# Redesigning a minibinder against a flavodoxin domain-containing protein

The target is a flavodoxin domain-containing protein from Actinomycetes: MKNVLVAYATRMGATAEIAEAIADELRSADLAVDVRACSPDLDAAGYDAVVIGSPVYLNRWLKDAVDYLKRHATELSRRPVWLFQSGPCGEGAADEQIGAPVAVRKAAILIGTDPPRTFGGRLDRTKATGPVSRWMATGTYEGDFRDFDKIRAWASSIAGELTQPSSNGETRHRPAVPQSRRRHSRIKVDR

The starting minibinder is: MSKPLRALINPAYSMIKNGASKKELRAMVAGLYDLLDSGIDFDDEEIENIKIAIKKLEEKLAQ

All structures and binding outcomes here are a model's predictions, and none has been measured in the laboratory.

Round 1. The mutations L35F and D41E are predicted to destabilize the complex severely. In the starting design, Leu35 of the binder's second helix rests against the target's Val132. Asp41, in the following loop, forms a backbone hydrogen bond with the target's Trp61 and lies against Lys63 and Val66, near the like-charged Asp67. Both replacements are larger and may crowd these sites, but the model cannot place the variant reliably, and neither mutation can be blamed alone. The starting design is the running best.

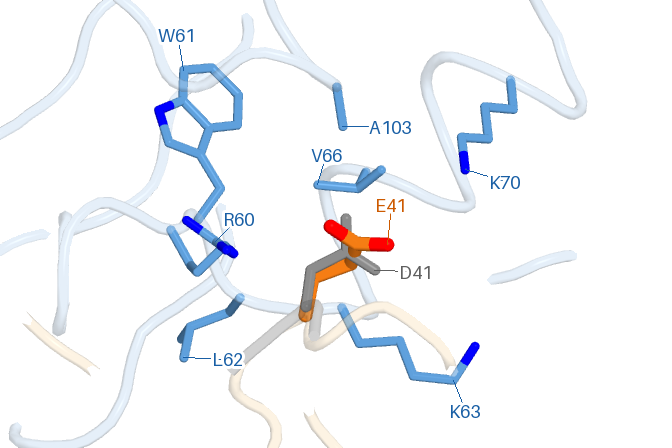
D41E beside the target's Trp61, Lys63 and Val66, with the old side chain in gray, the new one in orange and target residues in blue. Throughout, dashed lines are the polar contacts of just the one model drawn; the text counts only contacts that most of the models share.

Round 2. With L35Y alone, predicted binding is reduced. Tyrosine keeps leucine's contact with the target's Val132 and also reaches Leu58 and Met136, while the binder's Ser38 settles against the target's Arg11. However, the binder's Leu8 loses the target's Trp135. The bulky ring may shift the neighboring helix, so that touching more residues does not mean a better fit. Leu35 stays.

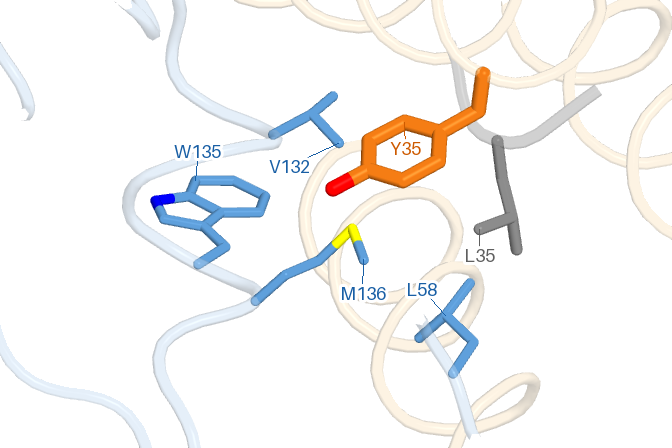
L35Y among the target's Leu58, Val132, Trp135 and Met136.

Round 3. L8E leaves predicted binding essentially unchanged. Leu8, in the binder's first helix, lies against the target's Leu58 and Trp135, whereas glutamate keeps only Leu58. Elsewhere, the binder's Phe42 gains a contact with the target's Arg60, and Leu35 loses Val132. These shifts may roughly cancel, although a charge is not an obvious match for such nonpolar neighbors. The mutation is not kept.

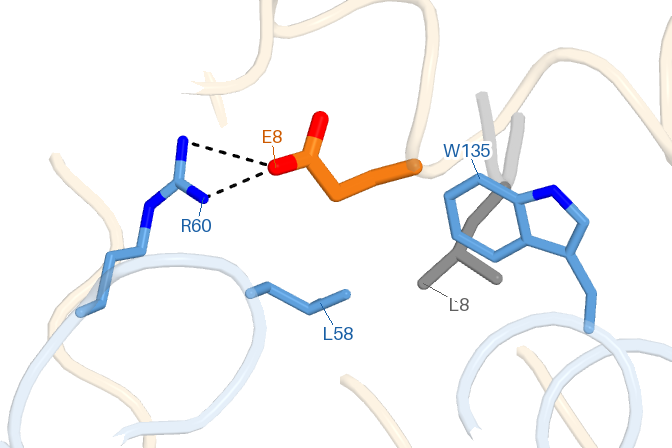
L8E near the target's Leu58, Arg60 and Trp135, with the old binder laid onto the new pose.

Round 4. D34V comes out about level with the running best in the prediction. Asp34, in the second helix, has no lasting contact with the target, and valine only grazes the target's Arg11. A hydrogen bond also appears between the binder's Asp41 and the target's Arg60, without a clear benefit. Position 34 seems too peripheral for this exchange to matter, and aspartate is retained.

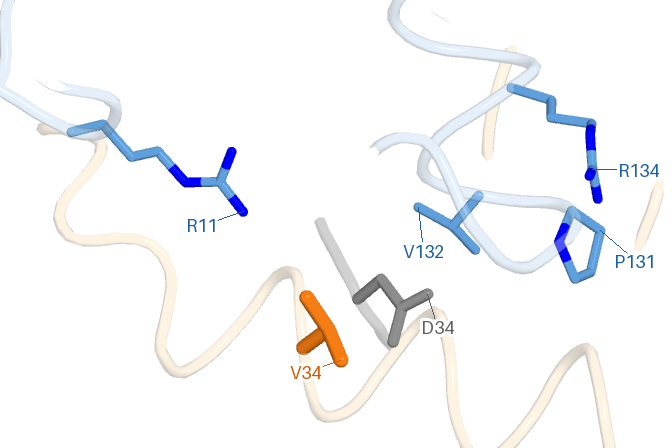
D34V with the target's Arg11, Pro131, Val132 and Arg134.

Round 5. G39E makes the design less likely to bind, by the model. Gly39, in the loop after the second helix, forms a hydrogen bond with the target's Lys63, backbone to backbone. Glutamate preserves that bond but brings a negative charge close to the target's Asp64, and the binder's Asp41 no longer rests on Lys63. Charge repulsion is a plausible cause, perhaps along with the loss of glycine's backbone freedom. Gly39 remains.

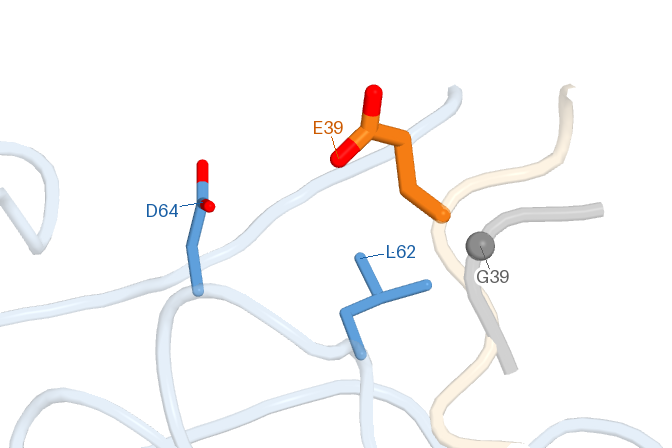
G39E next to the target's Leu62 and Asp64.

Round 6. The pair P4R and E46R comes out behind in the prediction. In the running best, Pro4 of the first helix sits on the target's Leu58, and Glu46 of the third helix forms a salt bridge with the target's Arg60. No dependable pose emerges for the variant. Arginine at 46 would face a like charge, and arginine at 4 would replace a compact nonpolar contact, so either could be responsible. Both are discarded.

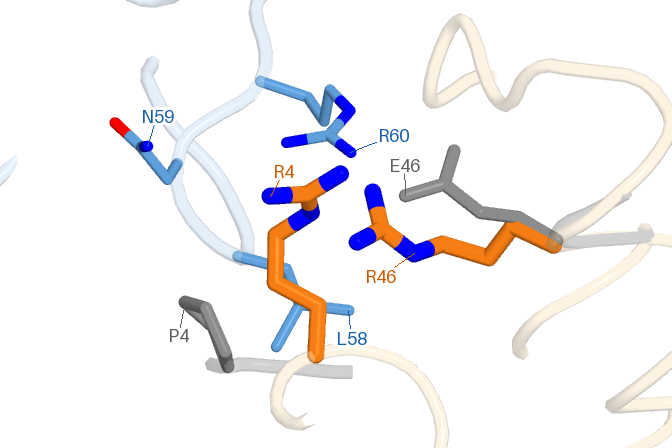
P4R and E46R near the target's Leu58, Asn59 and Arg60, with the variant laid onto the earlier design's pose.

Round 7. A design carrying P4V and G39D is predicted to bind more weakly. Valine touches the target's Leu58, as proline does. Aspartate keeps the backbone bond to the target's Lys63 but sits near Asp64, repeating the like-charge pairing of round 5. That makes position 39 the likelier culprit, although a cost from valine cannot be excluded. The running best is unchanged.

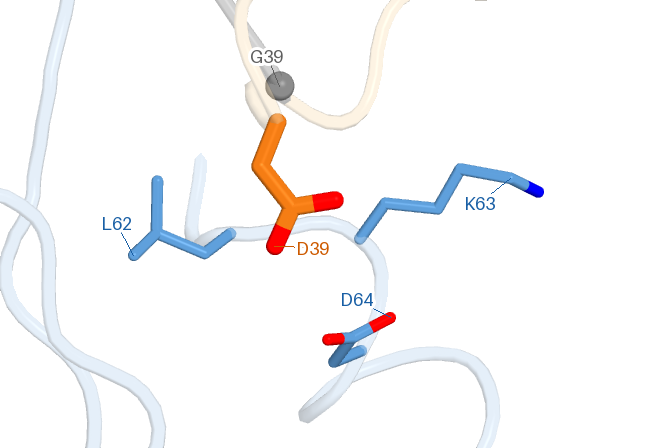
G39D with the target's Leu62, Lys63 and Asp64.

Round 8. Predicted binding falls with S38W and I40N. Ser38, at the end of the second helix, only brushes the target's Arg11 and Leu62, while Ile40 in the loop nestles against Tyr57 and Arg60. The variant's position on the target is uncertain. Tryptophan may be too large for its site, and asparagine gives up the nonpolar surface that suits a tyrosine ring, but the two effects cannot be separated. Neither mutation is carried forward.

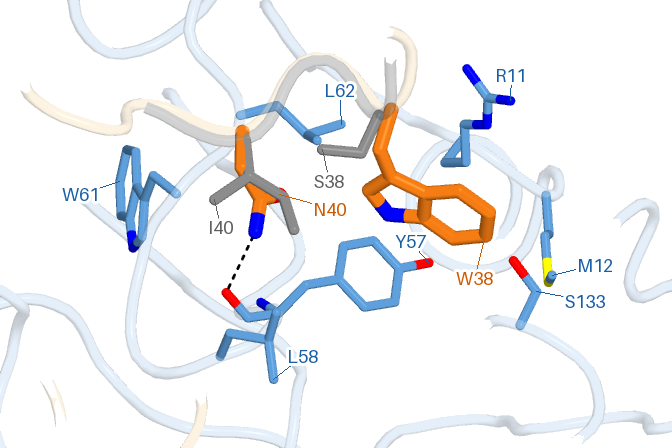
S38W and I40N among target residues including Arg11, Tyr57, Leu58 and Leu62.

Round 9. With G39I and E46Q, the design is much less likely to bind, by the model. No reliable pose is found, so the explanation rests on the old contacts. A branched isoleucine could strain the loop where Gly39 bonds to the backbone of the target's Lys63, and neutral glutamine cannot reproduce the salt bridge from Glu46 to the target's Arg60. Both original residues stay.

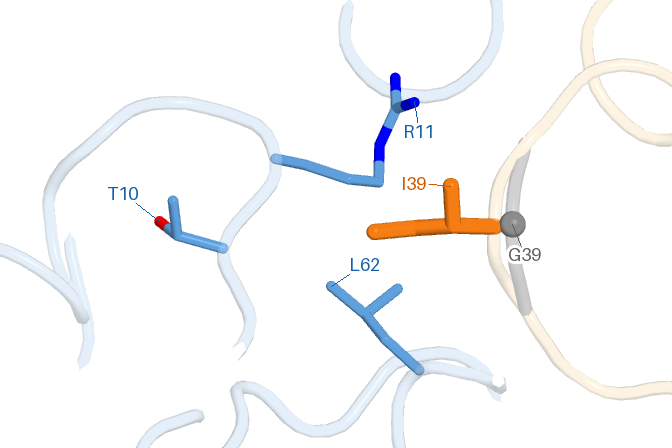
G39I near the target's Thr10, Arg11 and Leu62, with the variant laid onto the earlier design's pose.

Round 10. L35E together with F42L greatly reduces predicted binding. The binder's Leu35 and Phe42 make hydrophobic contacts with the target's Val132 and Leu58, respectively. The variant puts a charge at the first site and a smaller side chain at the second, and the model no longer settles on a pose. Weaker nonpolar packing is a reasonable inference, though each mutation's share is unknown. The starting design is still the running best.

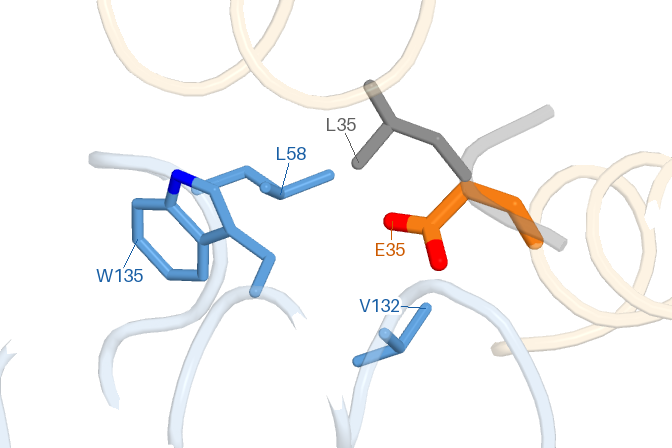
L35E facing the target's Leu58, Val132 and Trp135.

Round 11. The mutations P11Y and S38M are predicted to stabilize the complex greatly. Pro11, in the first helix, has no consistent target contact, but tyrosine lies against the target's Trp135. Met38 reaches Arg11, Tyr57 and Met136 on the target, where serine made only glancing contacts. In addition, the binder's Ser2 forms a hydrogen bond to the backbone of Leu58, Pro4 meets Asn59, and Phe42 meets Arg60. An aromatic ring suits the tryptophan, and removing a proline may steady the helix, while flexible methionine can adapt to its neighbors. This round alone cannot divide the credit. The double mutant becomes the running best.

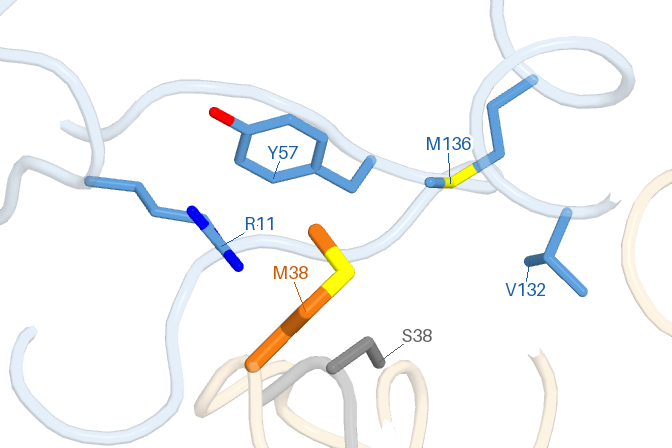
S38M with the target's Arg11, Tyr57, Val132 and Met136.

Round 12. Adding L8W and L32V puts the design far behind in the prediction. Tryptophan at 8 contacts the target's Trp135, as leucine already does, so its bulk brings no new partner. Leu32, in the second helix, sits against the target's Val132, which the shorter valine scarcely reaches. Crowding at one site, a gap at the other, or both could explain the loss. The two leucines are retained.

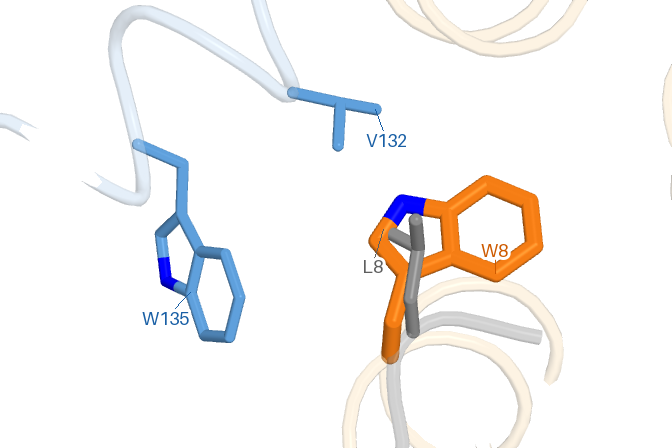
L8W beside the target's Val132 and Trp135.

Round 13. With L5T, predicted binding is improved. At this position in the first helix, leucine and threonine alike only skim the target's Leu58. The differences lie elsewhere: the binder's Met28 now rests on the target's Val132 and Asp43 forms a salt bridge with Arg60, while Phe42 loses its Arg60 contact. The smaller, more polar side chain may let the binder seat itself differently, which would make the benefit indirect. Thr5 joins Tyr11 and Met38 in the running best.

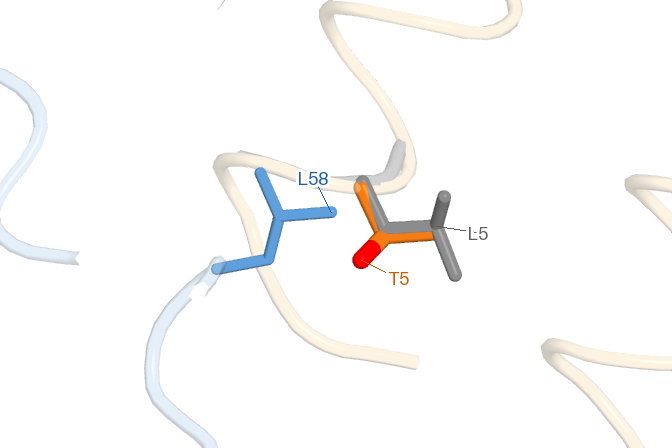
L5T next to the target's Leu58.

Round 14. M38N combined with G39D is predicted to destabilize the complex. Asparagine keeps methionine's contact with the target's Arg11 but loses Tyr57 and Met136. Asp39 again holds the backbone bond to Lys63 while approaching the target's Asp64. The lost packing could contribute, but the recurring charge repulsion may be enough to explain the result. Neither mutation is adopted.

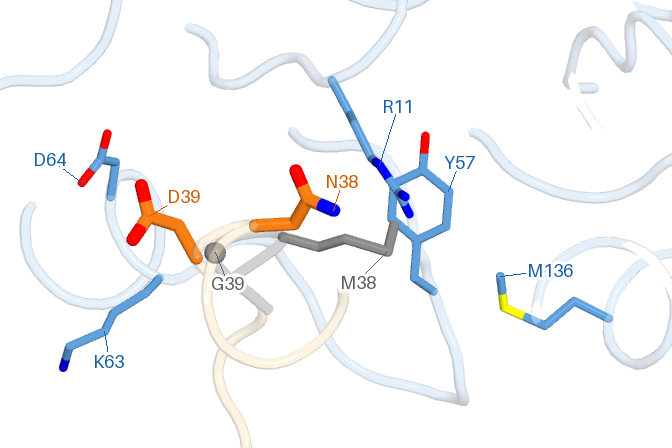
M38N and G39D with the target's Arg11, Tyr57, Lys63, Asp64 and Met136.

Round 15. The T5I variant is predicted to bind much more weakly. Isoleucine presses on the target's Leu58, which threonine hardly touches. Yet the binder loses the hydrogen bond from Ser2 to that residue's backbone, the contact of Pro4 with Asn59, and the salt bridge from Asp43 to Arg60. Since both leucine and isoleucine trail threonine, a larger hydrophobic side chain here may disturb how the surrounding residues meet the target. Thr5 is kept.

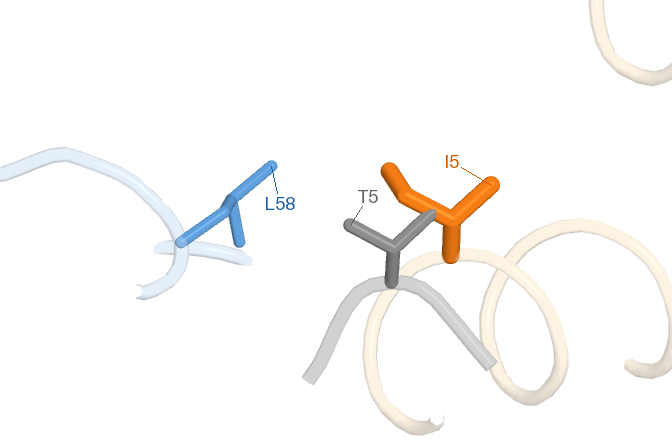
T5I beside the target's Leu58.

Round 16. M28V and I40E sharply lower predicted binding. In the running best, Met28 of the second helix covers the target's Pro131 and Val132, and Ile40 lies against Tyr57 and Arg60. The model gives no trustworthy placement for the variant. Valine may be too short to replace methionine, and glutamate may suit the tyrosine poorly despite the nearby arginine. As in round 8, the effect of losing Ile40 is not isolated. Both mutations are dropped.

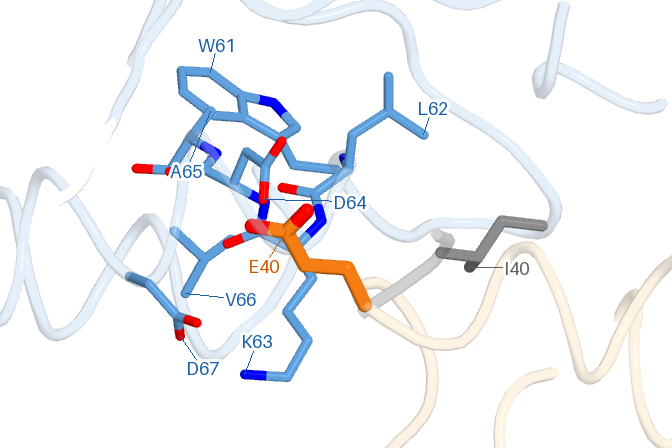
I40E near the target's Trp61 through Asp67, with the variant laid onto the earlier design's pose.

Round 17. The reversion M38S leaves predicted binding about the same. Methionine's packing against the target's Arg11, Tyr57 and Met136 gives way to serine's light touch on Arg11 and Leu62. Those extra contacts thus seem to add little, at least with Thr5 present. This points to P11Y as the main source of the gain in round 11, and to G39D as the likelier problem in round 14. The running best keeps Met38.

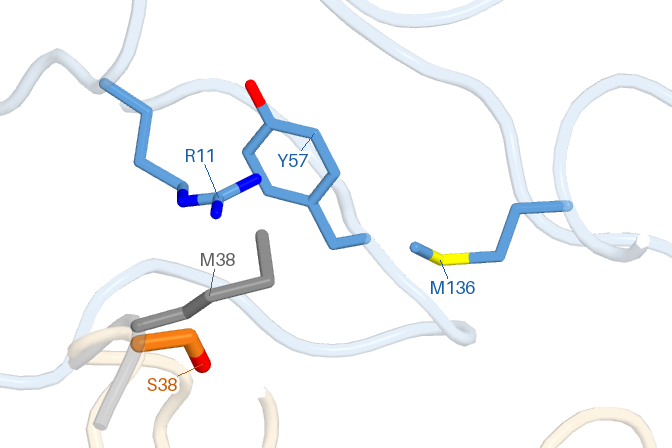
M38S with the target's Arg11, Tyr57 and Met136.

The best design overall carries L5T, P11Y and S38M. It comes out far ahead of the starting design in the prediction, and its interface is modelled with confidence.

Its sequence is: MSKPTRALINYAYSMIKNGASKKELRAMVAGLYDLLDMGIDFDDEEIENIKIAIKKLEEKLAQ

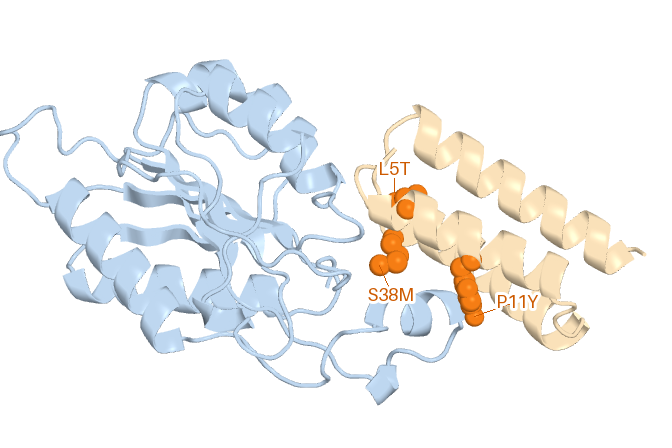
The whole final complex, with the target in pale blue, the binder in pale orange and the side chains that differ from the start as orange spheres.

The predictions favor a binder that covers the target's helical patch of Pro131, Val132 and Trp135 with nonpolar and aromatic side chains. The binder's Ala7, Leu8 and Tyr11 meet Trp135, with tyrosine in place of proline apparently the most valuable change. Ala27 and Met28 cover Pro131, while Met28, Leu32 and Leu35 surround Val132. Leucine is favored over tyrosine at 35, and position 38 accepts either methionine or serine.

Along the target's loop from Tyr57 onward, the predictions favor a mix of packing, backbone bonds and complementary charge. The binder's Pro4, Leu35 and Phe42 contact Leu58, Ser2 bonds to its backbone, and Ile40 rests on Tyr57 and Arg60. Gly39 and Asp41 pair with the backbone of Lys63 and Trp61, respectively, and the acidic Asp43 and Glu46 engage Arg60. Position 5 does best with the small, polar threonine.

The clearest things to avoid, by the model, are an acidic residue at 39, close to the target's Asp64, and a larger hydrophobic residue at 5. Shortening Met28, Leu32 or Phe42, making Ile40 polar and removing the negative charge at 46 also look unfavorable, though each is tested only alongside another mutation.